# Reading a nanobody interface on a repeat protein, one question at a time

## The two chains

The target is a tetratricopeptide repeat protein from an unclassified *Streptomyces*. Such repeats are pairs of helices that stack into a scaffold, often used for binding other proteins. The binder is a nanobody of 118 residues.

Target sequence: TARNSLASSYRQAGRTREAITIEERVVADRERLLGGEHPHTLTARANLATSYWQAGRTEESIDLLEQVAADTERLLGGDHPSTLTARHNLATSYQQAGRTEESIDL

Starting nanobody sequence: QVQLVESGGGLVQAGGSLRLSCAASRSIDNIDFMGWYRQAPGKQRELVADISSRGRTFYADSVKGRFTIARDNAKNTAYLQMNSLKPEDTAVYYCNALLFATGFRELWGQGTQVTVSS

Folding the sequences together gives this model.
């Protein structure tokens, strides 16, 4: 909502630390209010993962993307376009981090 | 840009019913979840119900058995049937859509007022 929009604006302006601060709070609030597997919590984690990646916090980004991919598959099924997109994002992140074998398995 | 347009709000007496509708302004592929949130004065926005593109539903405990969510995927429209309304259901109700395949986007409607008088 408004905090997601503000965090996105900070990311676009290159203010990645400020975006992360907001996004970590959004993730925590949604986990508490909606649960860890709720679709809105997954959206918040995906956004935080993007900000972690831009800040060079690659392993933290990949950890979140693994959670997002697993939960998207659980919610929507393994052949769903959104699950395929989540796996593609994870594979790309593995490849860029030098973890090519994990990228291939996706 | 896609907009969500809500309708169906209004004033109703306790025990009554309302049906909210939410339609996307144009066709969008793969809306993964559509749902309804509400915000009463002085309170945090809370999830009321949502429904996946495959028909899986979730309801807040406070509305189970009284509210029913449905969607028409061909029309990109969600419906919230609200029965046995209570004054505690008074809030602005917001439609929401989640699009995971295009970057985990969230779309929100402008909100529609539901007022339940005692």
């Amino acid at each position: 909502t408004a905090r997601n929009s503000l965090a996105s604006s900070y990311r676009q302006a290159g203010r990645t630390r400020e975006a992360i601060t907001i996004e970590e709070r959004v993730v925590a609030d949604r986990e508490r209010l909606l649960g860890g597997e709720h679709p809105h919590t997954l959206t918040a984690r995906a956004n935080l993962a993007t900000s972690y990646w831009q800040a060079g916090r690659t392993e933290e980004s990949i950890d979140l993307l693994e959670q997002v991919a697993a939960d998207t598959e659980r919610l929507l099924g393994g052949d769903h376009p959104s699950t395929l997109t989540a796996r593609h994002n994870l594979a790309t992140s593995y490849q860029q981090a030098g973890r090519t074998e994990e990228s291939i398995d996706l | 840009q896609v907009q969500l347009v809500e309708s169906g709000g209004g004033l109703v007496q306790a025990g009554g019913s309302l049906r909210l509708s939410c339609a996307a302004s144009r066709s969008i592929d793969n809306i993964d979840f559509m749902g309804w949130y509400r915000q009463a004065p002085g309170k945090q926005r809370e999830l009321v119900a949502d429904i996946s593109s495959r028909g899986r539903t979730f309801y807040a405990d406070s509305v189970k058995g009284r509210f029913t969510i449905a969607r028409d995927n061909a029309k990109n429209t969600a419906y919230l049937q609200m029965n046995s309304l209570k004054p505690e259901d008074t809030a602005v109700y917001y439609c929401n859509a989640l699009l995971f395949a295009t970057g985990f986007r969230e779309l929100w409607g402008q909100g529609t007022q539901v007022t339940v008088s005692s």

Residues are numbered sequentially along each chain, so nanobody positions do not follow an antibody numbering scheme. Every structure and outcome here is computed; nothing has been measured at the bench.

## The site

The target offers a greasy helical surface, with Pro39, Leu42, Ala46, Val68, Leu75 and Leu76 among its residues. Polar groups sit among and around them: His38 and His80 in loops, and His40, Ser82 and Arg30 in helices.

The starting nanobody sets Phe33 (CDR1) and Phe100 and Phe104 (CDR3) against the greasy part. Asp32, Asp50, Asn96 and Glu106 make polar contacts with the target.

Each step mutates the reference, the best design so far. A variant predicted to bind better becomes the new reference; otherwise the reference stays. Try to answer each question before reading on.

## The tip of CDR3 and its neighbours

Q: Step 1 is R54V + F104W. In the starting design, Arg54 (CDR2) forms a salt bridge with target Asp79, and Phe104 (CDR3) packs against Thr43, Ala46 and Val68. Does the pair disrupt the binder's association with the target?

A: No, association is predicted to be promoted, by a clear margin, and this variant becomes the reference. Trp104 now reaches Leu42, Ala46, Val68 and Ala86, while Val54 makes only light contact with Leu75, Leu76 and His80. The larger aromatic ring may help, outweighing the lost salt bridge, but the two mutations are not separated.

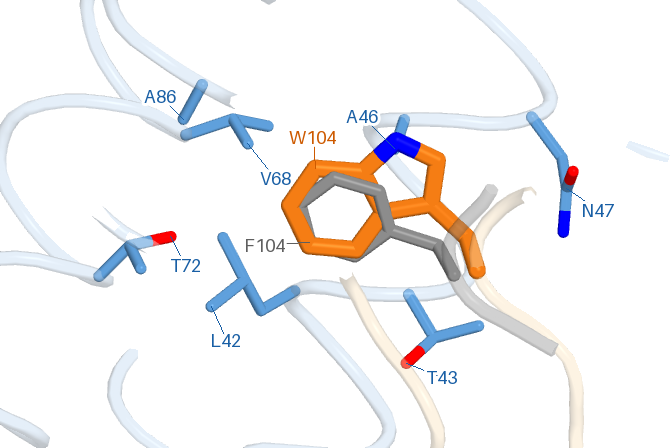
Close-up of F104W, old side chain gray and new one orange, with target residues Leu42, Thr43, Ala46, Asn47, Val68, Thr72 and Ala86 in blue. In every panel, a dashed line is a polar contact in that particular model; the text goes by what most predictions agree on, which may be fewer bonds.

Q: Step 2 is F100S. Phe100, in CDR3, packs on target Leu42, Leu76 and Ser82 in the reference. Does the mutation favour binding or disfavour it?

A: It is predicted to disfavour it, strongly, so the reference stays. The model no longer settles on a trustworthy placement for the nanobody, so there are no new contacts to read. Serine is small and polar, and probably cannot replace a ring resting on two leucines.

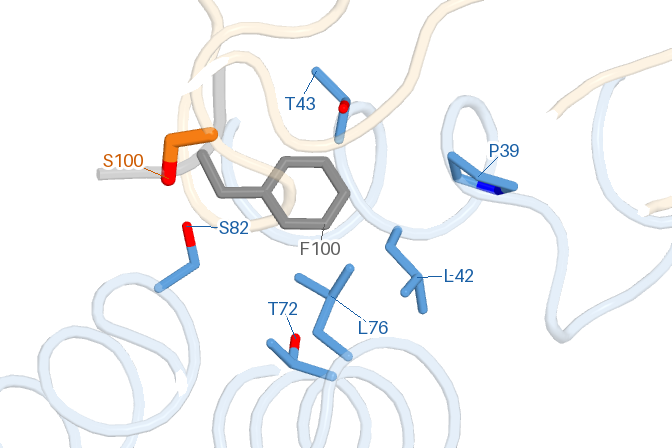
Close-up of F100S with target residues Pro39, Leu42, Thr43, Thr72, Leu76 and Ser82.

Q: Step 3 is L98I + F100E. Leu98 (CDR3) packs on target Pro39 and His40; Phe100 has the contacts just described. Can I order this variant without worrying about losing binding?

A: No, binding likely drops, and by a lot; the reference is unchanged. Again the predicted pose is too uncertain to interpret. A charged glutamate facing leucines is a likely contributor, though the share due to L98I is unknown.

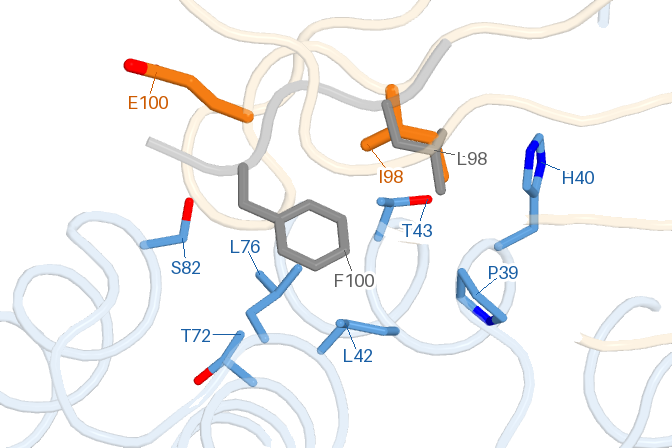
Close-up of L98I and F100E with target residues Pro39, His40, Leu42, Thr43, Thr72, Leu76 and Ser82.

Q: Step 4 is V54L + L98H. Val54 lightly touches target Leu75, Leu76 and His80, and Leu98 packs on Pro39 and His40. Is it true that the pair would leave binding to the target unaffected?

A: No, binding would be expected to drop sharply, and the reference stands. No dependable contacts emerge for either new residue. Histidine is more polar than leucine and may suit the spot beside Pro39 less well, but V54L could equally be at fault.

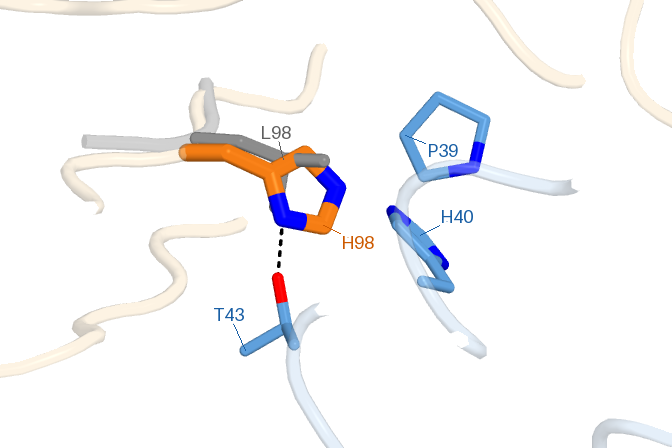
Close-up of L98H with target residues Pro39, His40 and Thr43.

## Across CDR1, CDR3 and CDR2

Q: Step 5 is F33G. Phe33, in CDR1, packs on target Pro39, Leu75 and Leu76. Does the mutation leave the binding affinity of the binder intact?

A: No, the predicted affinity falls steeply, and the reference is kept. The model loses its grip on where the nanobody sits. Glycine has no side chain, so the greasy contact that Phe33 supplied is simply gone, which probably explains much of the loss.

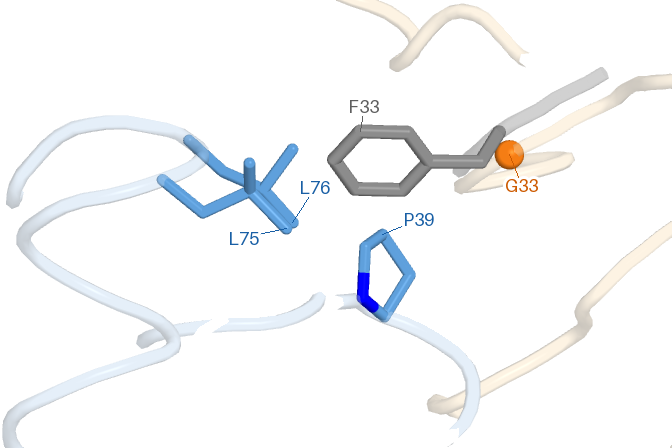
Close-up of F33G with target residues Pro39, Leu75 and Leu76.

Q: Step 6 is L98V + F100I. Leu98 covers target Pro39 and His40, while Phe100 covers Leu42, Leu76 and Ser82. Is the variant an improvement over the reference for binding the target?

A: No, it is a large step backward by prediction, and the reference remains. Neither replacement can be placed reliably. Both are still greasy, so polarity is not the problem; the loss of size and of the aromatic ring may be, though the pair cannot be split.

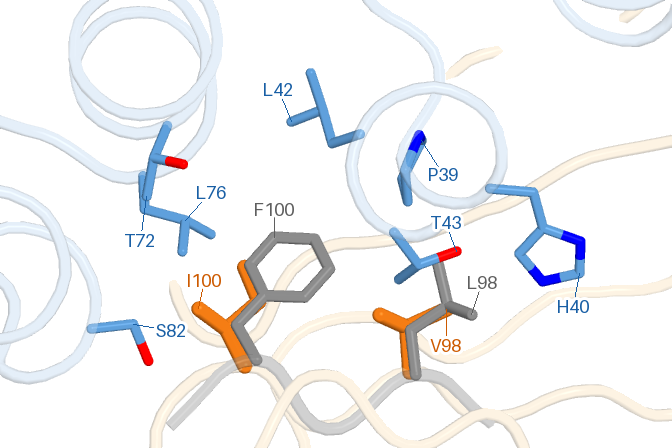
Close-up of L98V and F100I with target residues Pro39, His40, Leu42, Thr43, Thr72, Leu76 and Ser82.

Q: Step 7 is R56K + W104Y. The side chain of Arg56 (CDR2) hydrogen-bonds to the backbone of target Arg74, and Trp104 packs on Leu42, Ala46, Val68 and Ala86. Does the pair disrupt the binder's association with the target?

A: No, association is predicted to be promoted, clearly, and the variant becomes the reference. Lys56 now packs on Leu75, and Tyr104 keeps Leu42, Ala46 and Val68 but gives up Ala86. Elsewhere, the nanobody's Phe58 gains His38 and Pro39, while Phe33 loses Leu76. Tyrosine keeps an aromatic ring at 104, which may be what matters there; the credit still belongs to the pair.

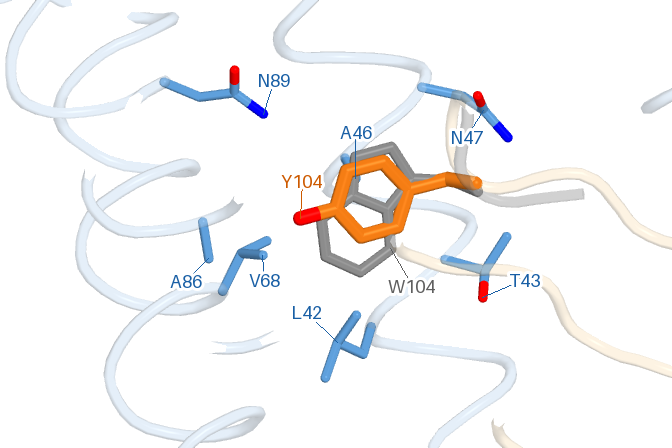
Close-up of W104Y with target residues Leu42, Thr43, Ala46, Asn47, Val68, Ala86 and Asn89.

Q: Step 8 is S53D. Ser53, in CDR2, hydrogen-bonds to target His80. Does the mutation favour binding or disfavour it?

A: It is predicted to favour it, plainly, and this design becomes the reference. Asp53 keeps the hydrogen bond and also packs against His80. A negative charge probably suits a histidine, which can carry a positive one, and here the mutation stands alone, so the gain is its own.

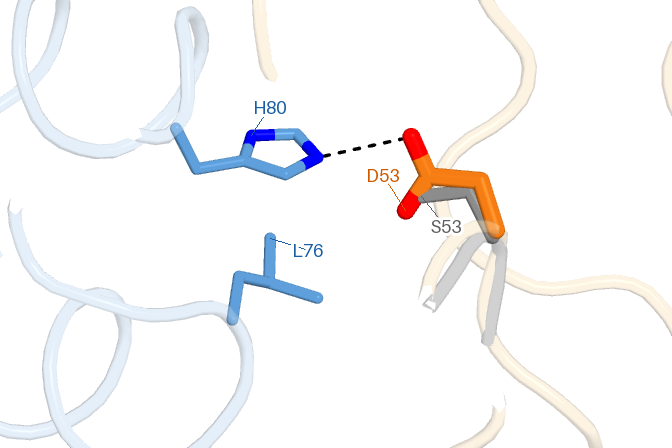
Close-up of S53D with target residues Leu76 and His80.

Q: Step 9 is D50F + D53V. Asp50 (CDR2) hydrogen-bonds to target His38, and Asp53 both hydrogen-bonds to and packs on His80. Can I order this variant without worrying about losing binding?

A: No, binding likely drops heavily, so the reference stays. Phe50 packs on His40 and Val53 still packs on His80, but both hydrogen bonds vanish. Val54 and Phe100 also lose Leu76, and Phe58 loses His38. Swapping two acids for greasy residues beside histidines probably costs more than it returns.

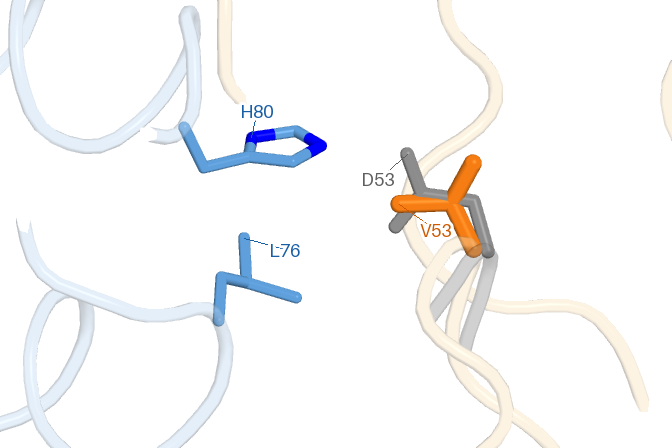
Close-up of D53V with target residues Leu76 and His80.

## Phe100 and the aromatic residues

Q: Step 10 is F100V. Phe100 still packs on target Leu42, Leu76 and Ser82. Is it true that the mutation would leave binding to the target unaffected?

A: No, binding would be expected to drop by a wide margin; the reference holds. Val100 keeps only Leu42. The neighbouring Ala101 picks up Ser82, but Phe58 loses His38 and Tyr104 loses Leu42. Valine is greasy yet small, so it likely fills too little of the space.

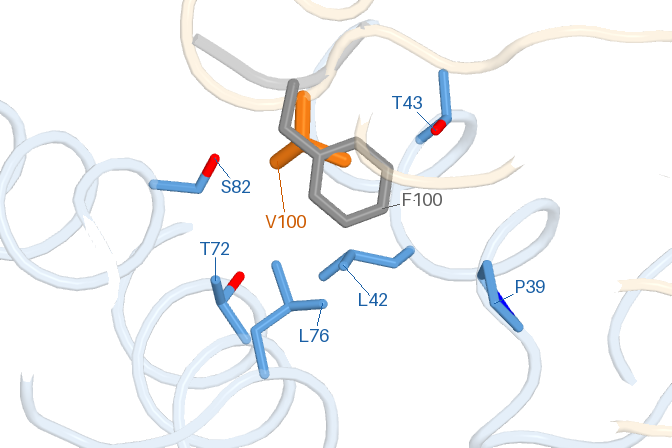
Close-up of F100V with target residues Pro39, Leu42, Thr43, Thr72, Leu76 and Ser82.

Q: Step 11 is D53E + F100A. Asp53 hydrogen-bonds to and packs on target His80; Phe100 packs on Leu42, Leu76 and Ser82. Does the pair leave the binding affinity of the binder intact?

A: No, affinity is predicted to drop, plainly though less drastically than in step 10, and the reference is unchanged. Glu53 keeps the hydrogen bond but not the packing, and Ala100 merely grazes Ser82. New contacts appear, including a hydrogen bond from Ser52 to the backbone of Leu75, but Tyr104 loses Val68 and Glu106 loses its packing on Thr43. The missing ring at 100 is a likely cause.

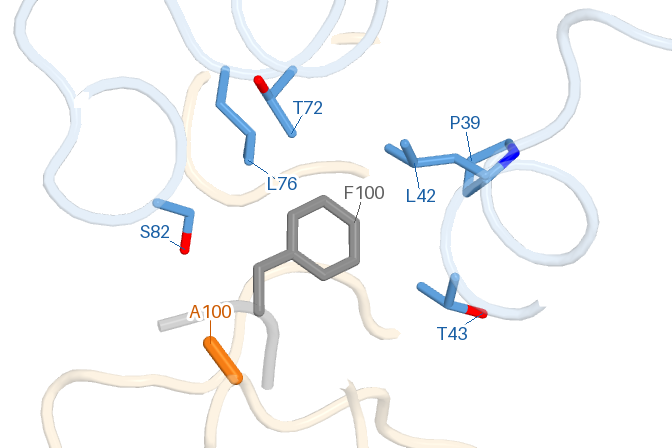
Close-up of F100A with target residues Pro39, Leu42, Thr43, Thr72, Leu76 and Ser82.

Q: Step 12 is F33M + Y104L. Phe33 packs on target Pro39, Leu75 and Leu76, and Tyr104 on Leu42, Ala46 and Val68. Is the variant an improvement over the reference for binding the target?

A: No, it is predicted to be a big step backward, and the reference stays. The modelled pose is too doubtful to yield contacts. Methionine and leucine are both greasy, so the shared loss is aromaticity, a plausible but unproven reason.

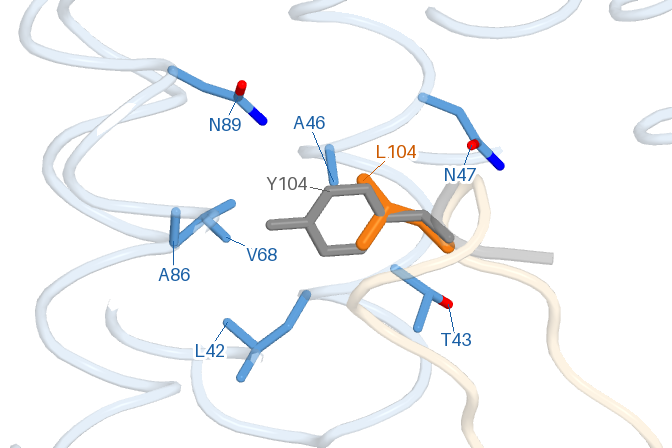
Close-up of Y104L with target residues Leu42, Thr43, Ala46, Asn47, Val68, Ala86 and Asn89.

## The polar contacts and their surroundings

Q: Step 13 is N96A. Asn96, in CDR3, hydrogen-bonds to target His40. Does the mutation disrupt the binder's association with the target?

A: Yes, association is predicted to be disrupted, by a clear amount, and the reference is retained. Ala96 only brushes His40. Alanine's side chain cannot hydrogen-bond, which probably accounts for the drop.

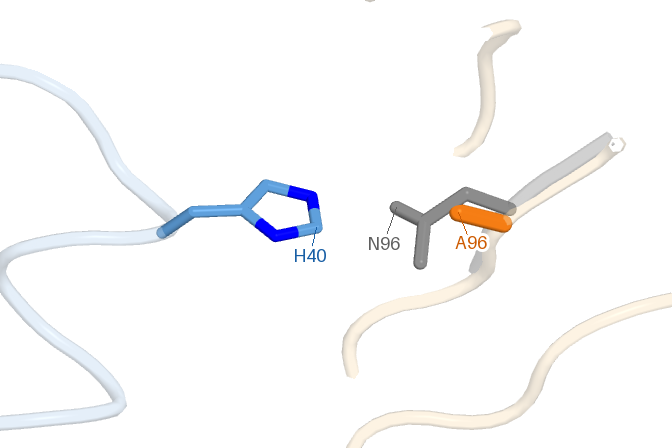
Close-up of N96A with target residue His40.

Q: Step 14 is D32H. Asp32, in CDR1, packs on target Leu76 and hydrogen-bonds to Ser82. Does the mutation favour binding or disfavour it?

A: It is predicted to disfavour it severely, leaving the reference in place. No believable pose remains to show what His32 does. Losing the acid, and perhaps placing a histidine near target His80, may be to blame.

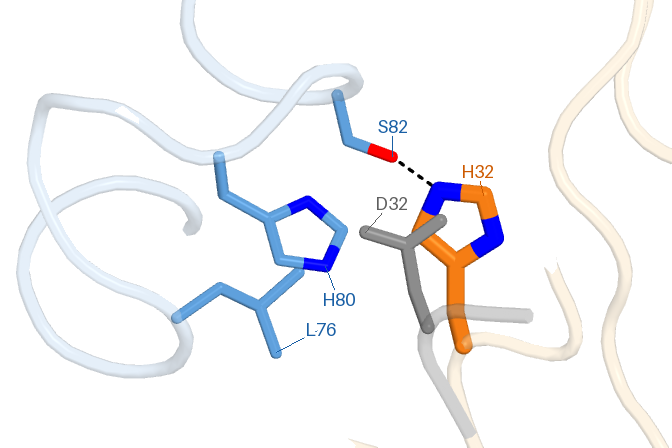
Close-up of D32H with target residues Leu76, His80 and Ser82.

Q: Step 15 is D50V + L98Y. Asp50 hydrogen-bonds to target His38, and Leu98 packs on Pro39 and His40. Can I order this variant without worrying about losing binding?

A: No, binding likely drops a great deal, and the reference stands. The new contacts cannot be read with confidence. Valine cannot replace the hydrogen bond to His38, and tyrosine is much bulkier than leucine; either could contribute.

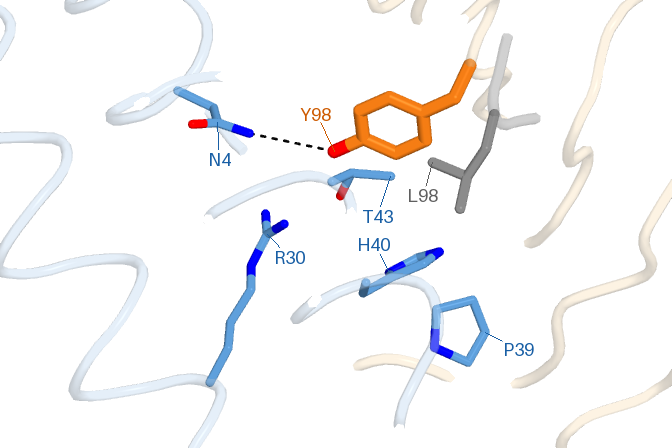
Close-up of L98Y with target residues Asn4, Arg30, Pro39, His40 and Thr43.

Q: Step 16 is K56E + L98M. Lys56 packs on target Leu75, and Leu98 on Pro39 and His40. Is it true that the pair would leave binding to the target unaffected?

A: No, binding would be expected to drop, clearly but not drastically; the reference stays. Met98 keeps both of leucine's contacts, while Glu56 scarcely meets Leu75. Phe100 and Glu106 even gain contacts with Thr43, so the contacts do not fully explain the loss.

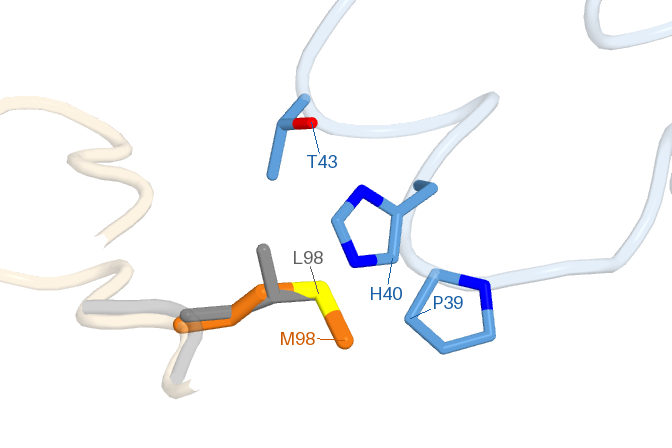
Close-up of L98M with target residues Pro39, His40 and Thr43.

Q: Step 17 is D32E + S52A. Asp32 packs on target Leu76 and hydrogen-bonds to Ser82; Ser52 (CDR2) makes slight contact with Leu76. Does the pair leave the binding affinity of the binder intact?

A: Yes, the predicted affinity is about the same, and the reference is kept. Glu32 preserves the hydrogen bond and the Leu76 contact and adds packing on Ser82, while Ala52 touches Leu76 as lightly as before. Lys56 now lies near the like-charged Arg74 of the target. Keeping the acid at 32 probably explains the tolerance.

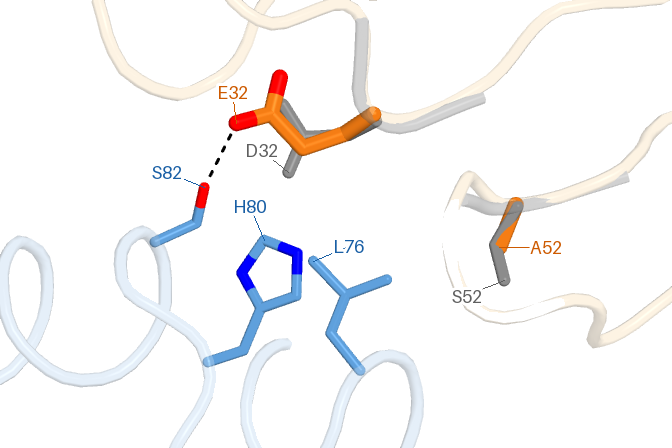
Close-up of D32E and S52A with target residues Leu76, His80 and Ser82.

Q: Step 18 is Y104M + E106W. Tyr104 packs on target Leu42, Ala46 and Val68; Glu106 (CDR3) forms a salt bridge with Arg30 and packs on Thr43. Is the variant an improvement over the reference for binding the target?

A: No, it is predicted to be far worse, so the reference is final. The model offers no firm placement for either residue. Tryptophan cannot form the salt bridge, and methionine lacks a ring, so both may contribute.

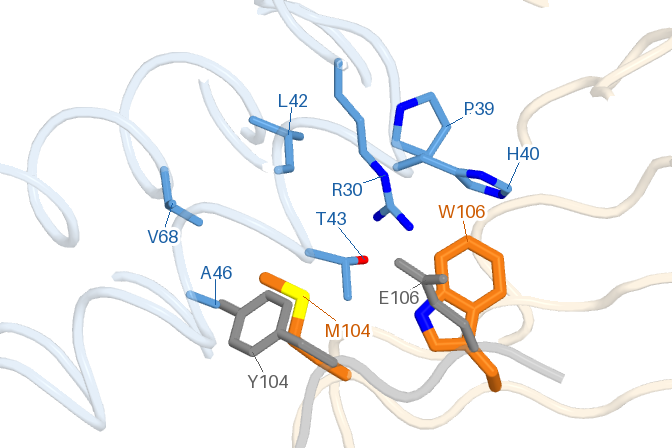
Close-up of Y104M and E106W with target residues Arg30, Pro39, His40, Leu42, Thr43, Ala46 and Val68.

## What this target wants from a binder

The best design is the one from step 8. It carries S53D + R54V + R56K + F104Y relative to the start and is predicted to bind far better, with moderate confidence in its interface.

Final nanobody sequence: QVQLVESGGGLVQAGGSLRLSCAASRSIDNIDFMGWYRQAPGKQRELVADISDVGKTFYADSVKGRFTIARDNAKNTAYLQMNSLKPEDTAVYYCNALLFATGYRELWGQGTQVTVSS

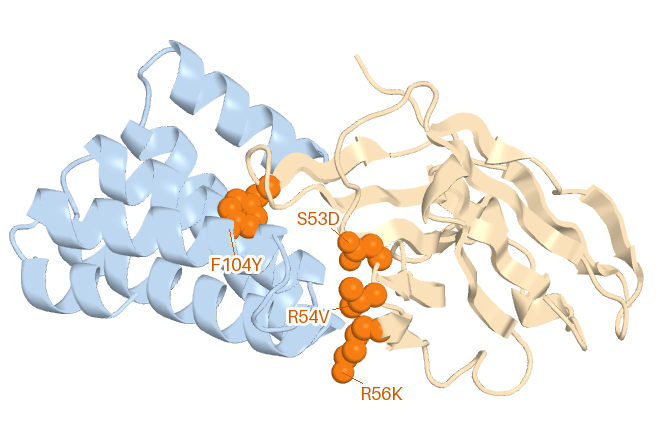
The whole final complex, target pale blue and nanobody pale orange, with the side chains that differ from the start as orange spheres.

The predictions favor large aromatic side chains on the greasy helical surface. Phe100 is the clearest case: serine and valine each fail alone, and glutamate, isoleucine and alanine fail in pairs. Phe33 cannot be cut to glycine, and methionine there also fails, though alongside Y104L. Position 104 appears to want a ring: tryptophan and tyrosine arrive in improved pairs, leucine and methionine in failing ones.

Around the target's histidines and Ser82, the predictions favor polar or acidic partners. Asp53 beside His80 is a gain in its own right, Asn96 is worth keeping for His40, and position 32 seems to need an acid, since glutamate is tolerated in a pair but histidine is not. Asp50, facing His38, and Glu106, facing Arg30, look worth keeping, but they were only changed together with other residues.

Leu98 is best left alone for now: five replacements all sit in losing pairs, so its own role is unresolved. Valine at 54 and lysine at 56 belong to improved pairs, and their separate value is likewise open. Above all, the predictions advise against shrinking or charging Phe100, and against trading the acids near the histidines for greasy residues.